A phenylalanine on one of the target's helices anchors this binding site, with an arginine about a turn away and a β-strand running alongside. The target is ferrous iron transport protein A from an Acidobacteriota bacterium, and the binder is a nanobody. All the structures and outcomes here are predicted by a model, and none comes from an experiment.

Target sequence: MTLSRVDSGEVTLKAIRGGRGLRARLYSFGLTPGARFSVLRREGCGRLMIRVRDSVFALGQGMAEKMVVE

Starting nanobody: QVQLVESGGGSVQAGGSLRLSCAASGSTSRISIFGWFRQAPGKEREGVAALIKNLDMFYYADSVKGRFTVSLDNAKNTVYLQMNSLKPEDTALYYCAAASPGRPSPLSPSVYDYWGQGTQVTVSA

Folding the sequences together gives this model.
């Protein structure tokens, strides 16, 4: 399923739907295939608050729809 | 050659809200990261919030998580910082900053190429 459907919990990234440039940029933030990370909550604006290793940031629905997780 | 002009600062009581604006002009087509920083008297400038518009990624300092929201209006090239539940410790001069893409430390001032002159936010108890 896509990350946009997750409200909370731990997930594993399987794939990113996008070109080489987009994938490379996301990889530099630790979002690589096989990476485990947490969805902490969905904010009122629809953004997902996520934790990847030591980093916590919010992710918009447009990008979350491109990220396949399990 | 990017110019950044902040506005929306002012005085507010604790618990109040303010919305800061940062209008970007000039050669903005390659700018994809915007950040908000603040500096209180006698302290170092610190990162508050940032966005990477191409990736829809939004970063917040621990001290402001849940209270501040950064956003972008692409049509106006204007970045906003919505500040809710303000505390006296949020009192500072707030700066807008911008950079080209590919920077993995968006709350670090060293990754930014362009800076505004700042807008004062004062929060009274």
């Amino acid at each position: 399923m896509t990350l946009s459907r997750v409200d909370s919990g731990e997930v594993t990234l399987k794939a990113i739907r996008g070109g080489r440039g987009l994938r490379a940029r996301l990889y530099s933030f630790g979002l690589t295939p096989g990476a485990r990370f947490s969805v902490l909550r969905r904010e009122g604006c629809g953004r997902l608050m996520i934790r990847v290793r030591d980093s916590v940031f919010a992710l918009g629905q447009g990008m979350a729809e491109k990220m396949v997780v399990e | 050659q990017v110019q950044l002009v902040e506005s929306g600062g002012g005085s507010v009581q604790a618990g109040g809200s303010l919305r800061l604006s940062c209008a970007a002009s000039g050669s903005t087509s390659r700018i994809s990261i915007f950040g908000w920083f603040r500096q209180a008297p006698g302290k170092e400038r610190e990162g508050v919030a940032a966005l990477i518009k191409n990736l829809d990624m939004f970063y917040y300092a621990d001290s402001v998580k849940g209270r501040f929201t950064v956003s972008l209006d692409n049509a106006k090239n204007t970045v906003y910082l919505q500040m809710n539940s303000l505390k006296p410790e949020d009192t500072a001069l707030y700066y807008c900053a911008a950079a080209s893409p590919g920077r993995p430390s968006p709350l670090s001032p060293s990754v930014y190429d362009y800076w505004g002159q700042g807008t004062q936010v004062t929060v009274s108890a």

Numbering runs sequentially along each chain, without an antibody scheme. At the start, the nanobody's CDR2 loop covers the target's Phe29 and forms backbone hydrogen bonds with target Ala58 and Gly60, while framework residues Tyr60 and Val70 hydrogen-bond to target Arg47. Each step makes a few swaps in the incumbent, the best nanobody so far, and is judged against it.

Step one pairs Phe58Ile with Gly102Arg. Phe58, in CDR2, rests against target Arg47 and Ala58, and Gly102, in CDR3, grazes target Arg25. The variant underperforms badly in silico, and the model cannot place it reliably. Losing the flat ring may hurt, as may bringing a positive charge near the target's arginine.

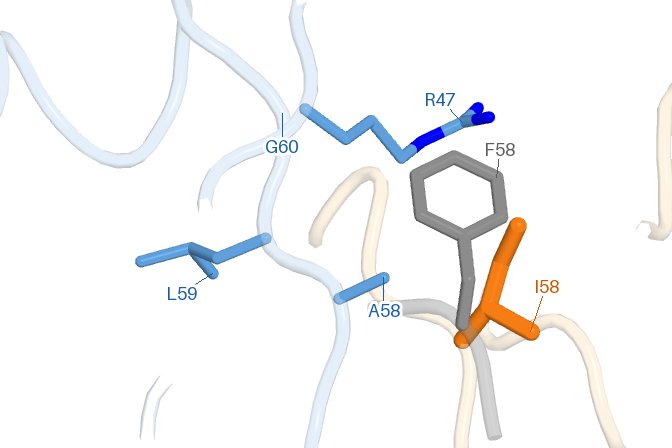
Phe58Ile near target Arg47 and Ala58, with the old side chain in gray, the new one in orange and target residues in blue. These views use one predicted model apiece and draw its polar contacts as dashes; only those that persist from model to model count as bonds in the text.

Step two makes Asp56Glu and Phe58Tyr in the starting design. Asp56 lies against target Gly60, backbone bonded to backbone, and Phe58 meets target Arg47 and Ala58. This pair outperforms the start and becomes the incumbent. Tyr58 keeps the ring's contacts, while Glu56 also reaches target Gly62 and hydrogen-bonds to its backbone. Glutamate's extra length plausibly helps, though the tyrosine may contribute too.

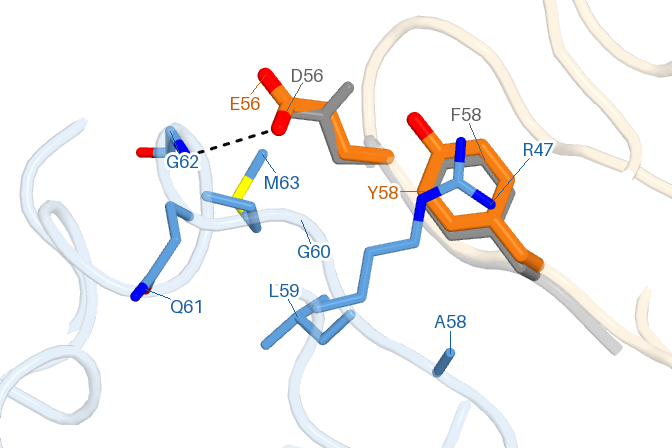
Asp56Glu and Phe58Tyr beside target Arg47, Ala58, Gly60 and Gly62.

Next come Tyr59His and Pro101Asp. Tyr59 leans on target Phe57, whereas Pro101 in CDR3 has no lasting contact. The result is a tie, so the incumbent stays. His59 touches both target Phe57 and Phe29, and Asp101 finds no partner. Nearby, the binder's Met57 gains target Leu59 and its Glu56 stops packing against target Gly60. A smaller ring appears acceptable at 59.

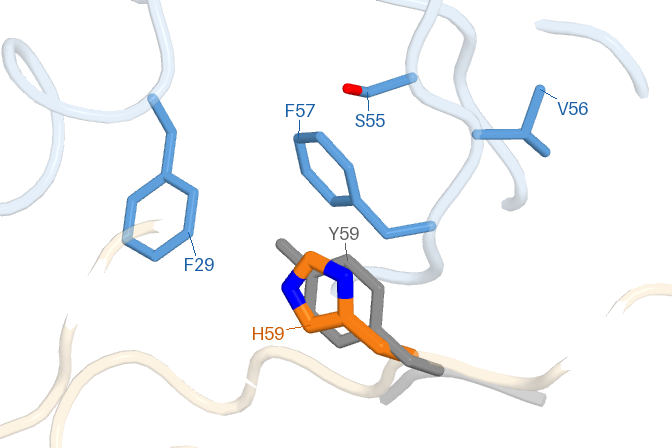
Tyr59His next to target Phe29 and Phe57.

Step four combines Ser32Lys with Glu56Asp. Ser32, in CDR1, only brushes target Arg25, and Glu56 spans target Gly60 and Gly62. The design underperforms in silico. Asp56 keeps Gly60 but trades Gly62 for a hydrogen bond to the backbone of target Met63, and Lys32 remains at the edge of Arg25. The shorter acid or the meeting of like charges could be responsible.

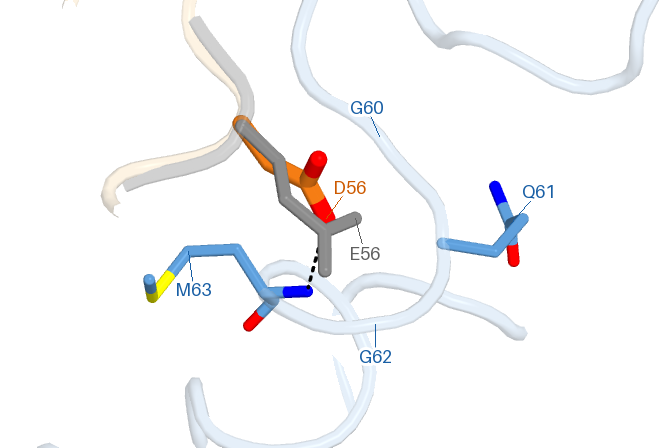
Glu56Asp beside the target stretch from Gly60 to Met63.

Ile33Phe and Tyr59Val follow, replacing a CDR1 residue with no regular target contact and the ring that sits on target Phe57. The variant underperforms by a wide margin. Yet Phe33 reaches target Phe29, Val59 still touches target Phe57, and neighboring residues gain some packing, although Glu56 loses its own against target Gly60. The contacts offer no clear explanation.

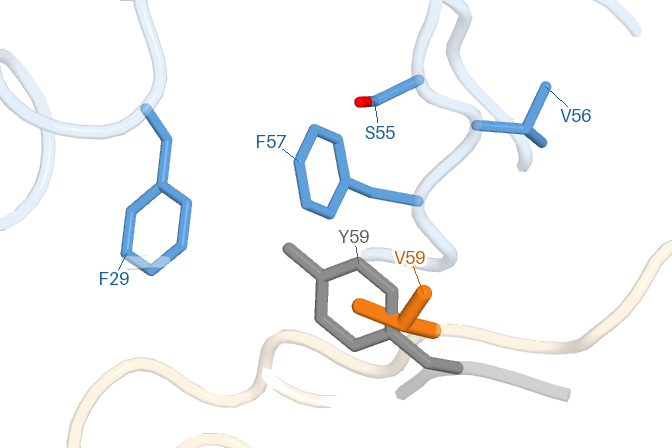
Tyr59Val near target Phe57 and Phe29.

Step six tries Glu56Gly and Pro104Leu. Glu56 hydrogen-bonds to target Gly60 and Gly62, and Pro104 in CDR3 skims target Phe29. This design heavily underperforms the incumbent, with no dependable binding mode. Glycine removes the side chain that reached Gly62, and both swaps may loosen their loops.

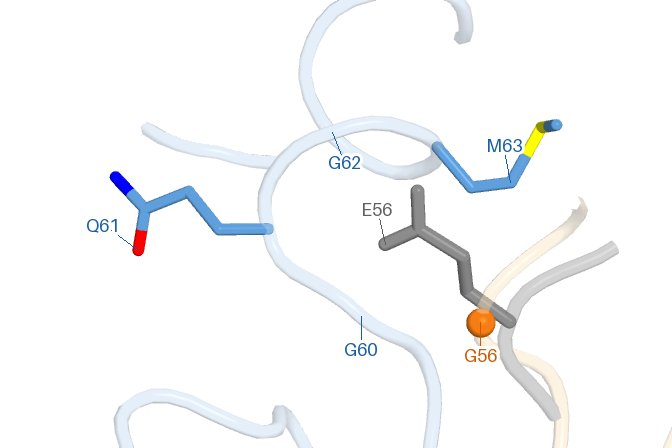
Glu56Gly alongside target Gly60, Gln61, Gly62 and Met63.

Then come Asn54Ser and Tyr58Asp, both in CDR2. Asn54 lightly touches target Leu22 and Met63, while Tyr58 lies against target Arg47 and Ala58. Together they underperform severely, leaving the complex uncertain. An acid might seem a natural partner for Arg47, but it gives up the ring's broad surface, which may matter more.

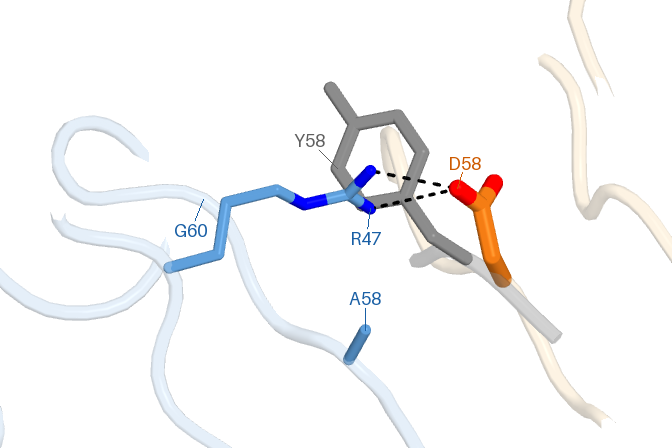
Tyr58Asp near target Arg47, Ala58 and Gly60.

Step eight brings Leu55Phe and Met57Val. Leu55 nestles among target Arg25, Leu26 and Phe29, and Met57 bridges target Phe29 and Phe57. In silico, the variant underperforms by a long way and has no trustworthy docked position. All these side chains are hydrophobic, so shape is the likely problem: phenylalanine may crowd the helix, and valine lacks methionine's reach.

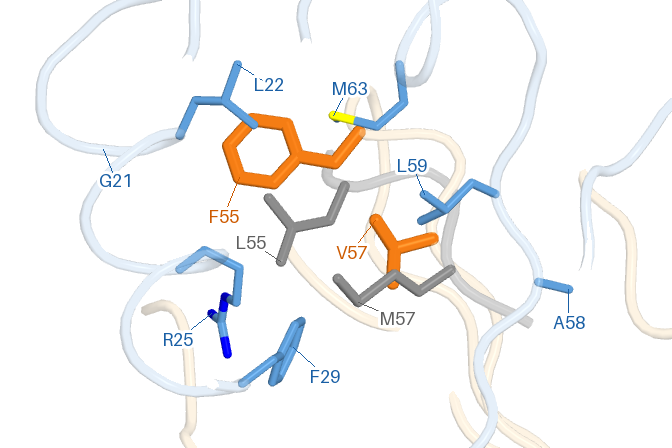
Leu55Phe and Met57Val among target Leu22, Arg25, Phe29, Leu59 and Met63.

Step nine joins Tyr58Phe to Gly102Met. Tyr58 contacts target Arg47 and Ala58, and Gly102 now has no consistent partner. The pair underperforms sharply. Phe58 keeps the same contacts and Met102 adds one with target Phe29, so the interface does not account for the drop. The missing hydroxyl could matter, or CDR3 may accommodate a long side chain poorly here.

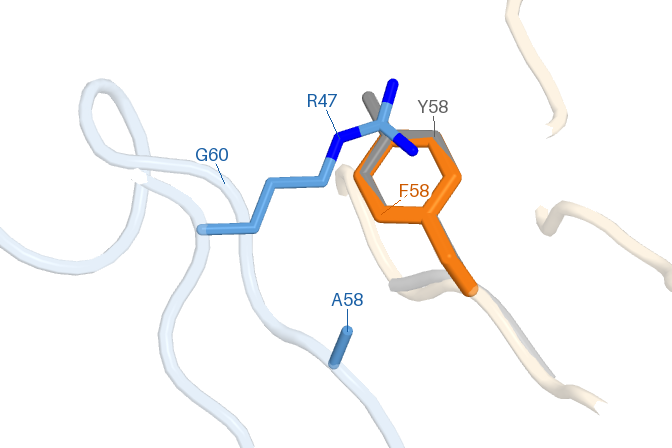
Tyr58Phe beside target Arg47, Ala58 and Gly60.

Tyr59Leu and Pro104Gln come next, changing the ring on target Phe57 and the proline that brushes target Phe29. The outcome is a large underperformance. Leu59 still meets Phe57, Gln104 makes no lasting contact, and the binder's Met57 picks up target Leu59. Considered with the valine and histidine variants, this suggests that position 59 prefers a ring, though each had a companion swap.

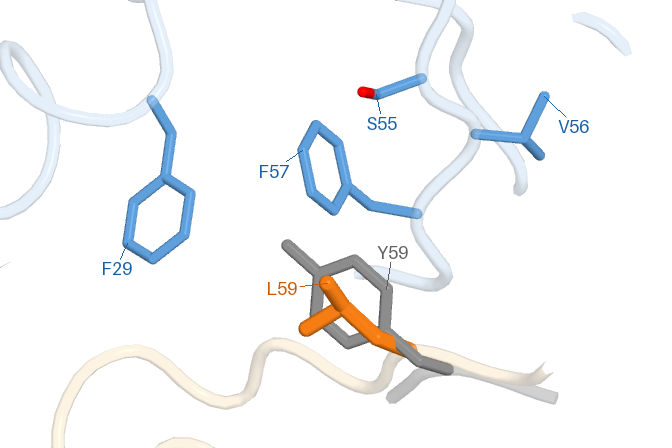
Tyr59Leu near target Phe57 and Phe29.

Step eleven makes Ser32Thr, Asn54Tyr, Glu56Ile and Pro101Leu. Ser32 grazes target Arg25, Asn54 grazes target Leu22 and Met63, Glu56 bonds to target Gly60 and Gly62, and Pro101 has no regular contact. The set greatly underperforms, and no convincing complex emerges. Isoleucine cannot replace glutamate's side-chain hydrogen bond, which is one possible cause among several.

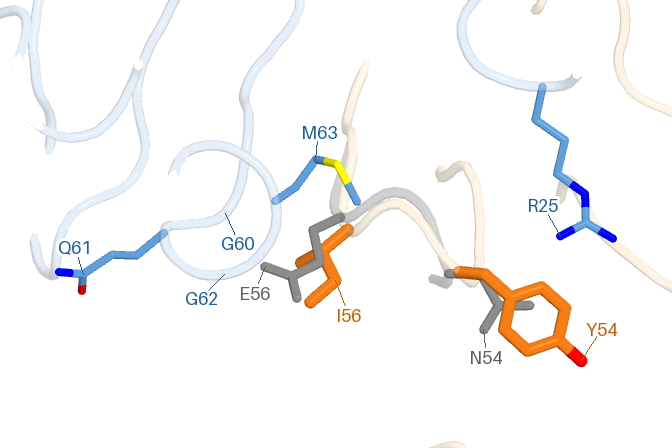
Glu56Ile and Asn54Tyr near target Arg25 and the stretch from Gly60 to Met63.

Step twelve reworks CDR2 with Ile52Val, Leu55Phe, Tyr58Leu and Tyr59Leu. Ile52 and Leu55 both press on target Phe29, and the tyrosines lie along the target strand at Arg47, Phe57 and Ala58. This version also underperforms badly in silico, without a reliable placement. Reshaping so much of the hydrophobic face probably spoils its fit.

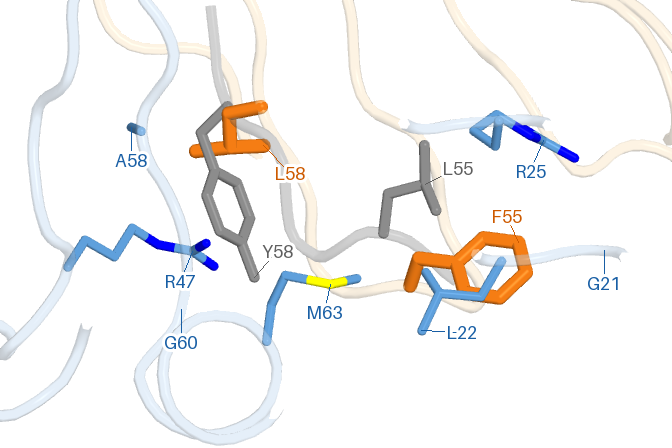
Leu55Phe and Tyr58Leu among target Leu22, Arg25, Arg47, Ala58 and Met63.

Ser32Glu and Pro104Arg follow. Both old residues sit at the rim, Ser32 just touching target Arg25 and Pro104 just touching target Phe29. The variant outperforms the incumbent and replaces it. Glu32 forms a salt bridge with Arg25, while Arg104 has no stable contact in this model and Glu56 loses its packing on target Gly60. The charge pair is the likeliest source of the gain, consistent with the weaker showing of the Lys32 variant.

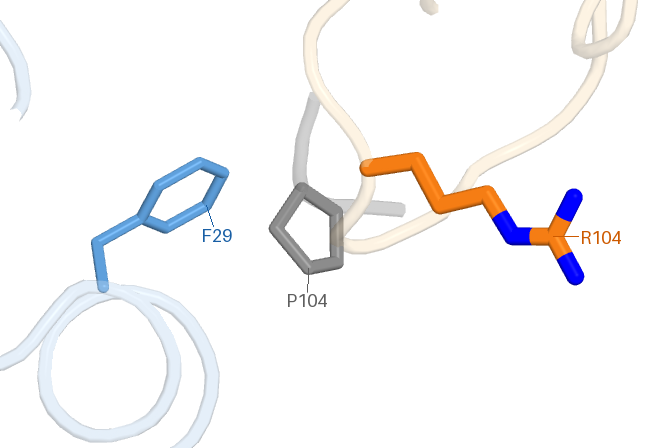
Pro104Arg near target Phe29.

Step fourteen makes Asn54Thr, Gly102Ala, Arg103Ser and Asp113Ser. Asn54 now skims only target Met63, Arg103 skims target Phe29, and Gly102 and Asp113 have no steady partners. The combination outperforms in silico and is carried forward. Thr54 hydrogen-bonds to target Arg25, Ala102 brushes that arginine, Ser103 still grazes Phe29, and Ser113 stays out of contact. In this design Arg104 also engages target Ser28 and Phe29, and Glu56 reaches target Met63. The threonine bond may help, but the credit cannot be divided.

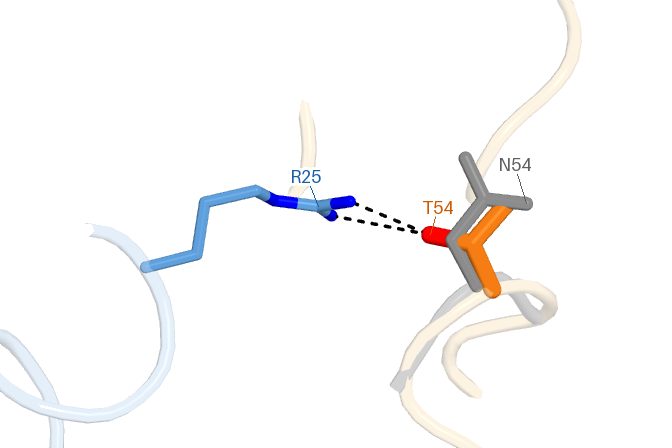
Asn54Thr beside target Arg25.

Next are Leu55Ile, Tyr59Arg, Ser103Thr and Arg104Asn. Leu55 contacts target Arg25, Leu26 and Phe29, and Tyr59 contacts target Phe57. Ser103 brushes Phe29, while Arg104 lies on that ring and bonds to the backbone of target Ser28. The design underperforms by a large margin. The new residues keep the packing, and Ile55 even adds target Met63. However, the hydrogen bond to Ser28 disappears, as do those from Thr54 to Arg25 and from Glu56 to Met63. These losses may outweigh the added packing.

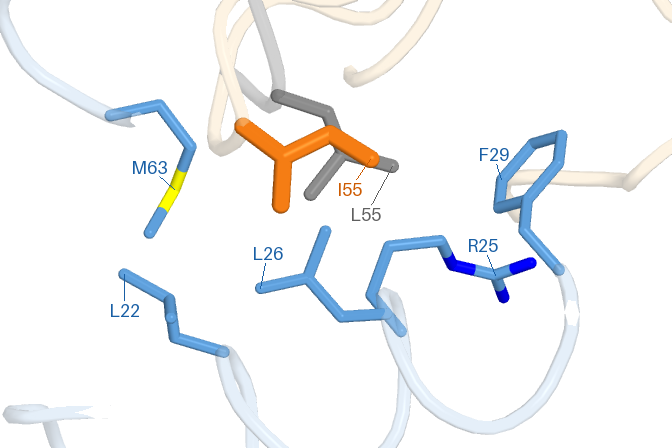
Leu55Ile among target Leu22, Arg25, Leu26, Phe29 and Met63.

Step sixteen pairs Glu56Leu with Met57Trp. Glu56 hydrogen-bonds to the target backbone at Gly60, Gly62 and Met63, and Met57 fits against target Phe29 and Phe57. The variant steeply underperforms, and the model finds no secure arrangement. Leucine offers no polar tip, and tryptophan may be too bulky for methionine's place.

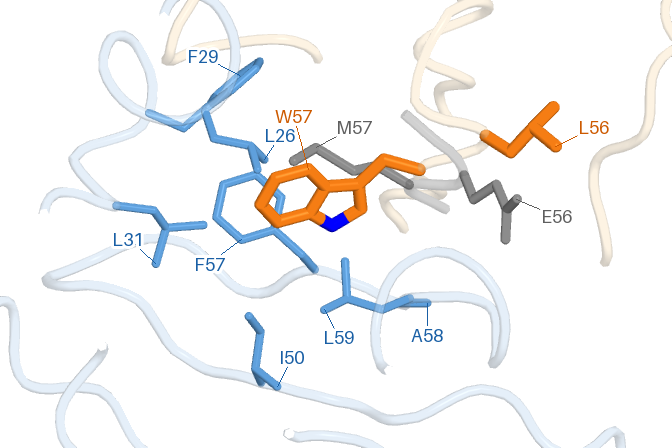
Met57Trp and Glu56Leu near target Leu26, Phe29, Phe57 and Leu59.

Leu55Ile then appears with Tyr58Trp, altering the leucine on the target's Arg25, Leu26 and Phe29 and the tyrosine on its Arg47 and Ala58. In silico the pair underperforms drastically, with its position on the target unresolved. An earlier Ile55 variant still docked, so suspicion falls somewhat more on the larger ring at 58.

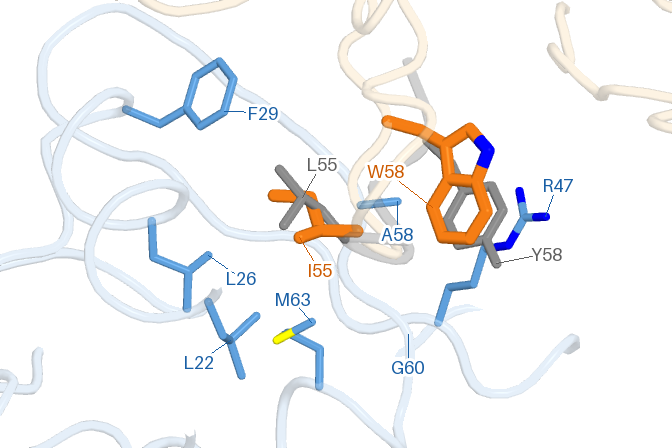
Leu55Ile and Tyr58Trp near target Leu26, Phe29, Arg47 and Ala58.

Step eighteen makes Phe34Tyr, Thr54Ile, Ala99Arg and Arg104Pro. Phe34 in CDR1 and Ala99 in CDR3 have no regular target contact, Thr54 bonds to target Arg25, and Arg104 engages target Ser28 and Phe29. The variant underperforms the incumbent. Ile54 merely grazes target Arg25 and Met63, and the other new residues make no lasting contact. Losing the hydrogen bonds at 54 and 104 is a plausible reason.

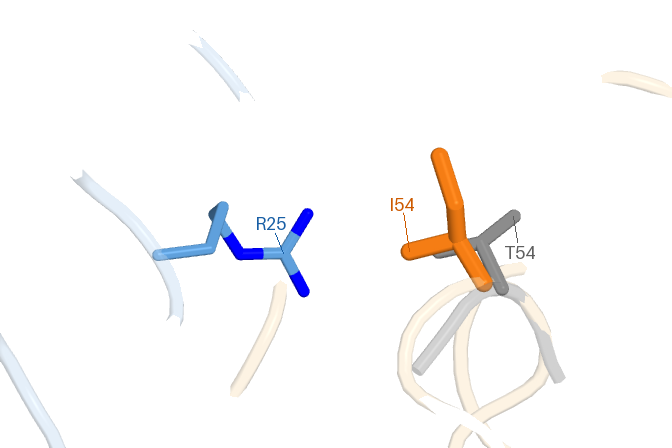
Thr54Ile beside target Arg25.

The best design is therefore the one from step fourteen, which far outperforms the start in silico and has a confidently predicted interface. It carries Ser32Glu, Asn54Thr, Asp56Glu, Phe58Tyr, Gly102Ala, Arg103Ser, Pro104Arg and Asp113Ser.

Final nanobody: QVQLVESGGGSVQAGGSLRLSCAASGSTSRIEIFGWFRQAPGKEREGVAALIKTLEMYYYADSVKGRFTVSLDNAKNTVYLQMNSLKPEDTALYYCAAASPASRSPLSPSVYSYWGQGTQVTVSA

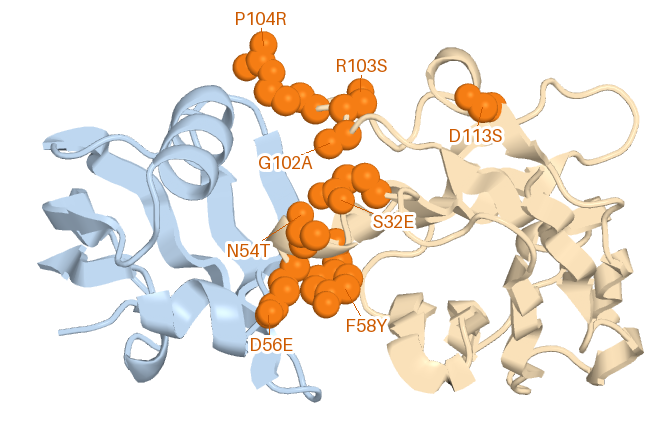
The whole final complex, with the target in pale blue, the binder in pale orange and side chains that differ from the start as orange spheres.

For this target, the predictions favor a closely fitted hydrophobic center with polar partners around it. The binder's Ile52, Leu55 and Met57 cover target Phe29. Along the target strand, tyrosine is favored at binder position 58 and a ring at 59, where histidine also seems tolerated. Framework Tyr60 and Val70 hold target Arg47.

At the rim, the favored designs give target Arg25 an acid at binder position 32 and a small hydroxyl side chain at 54. They use glutamate at 56 to reach the backbone of target Gly62 and Met63, and arginine at 104 to meet target Ser28 and Phe29.

The predictions argue against reshaping binder positions 55 and 57, removing the rings at 58 and 59 or enlarging the one at 58, dropping the acid at 56, and placing positive charge near target Arg25. Because every swap came with others, these preferences are inferences, and extra hydrophobic contact alone is a poor guide to predicted binding.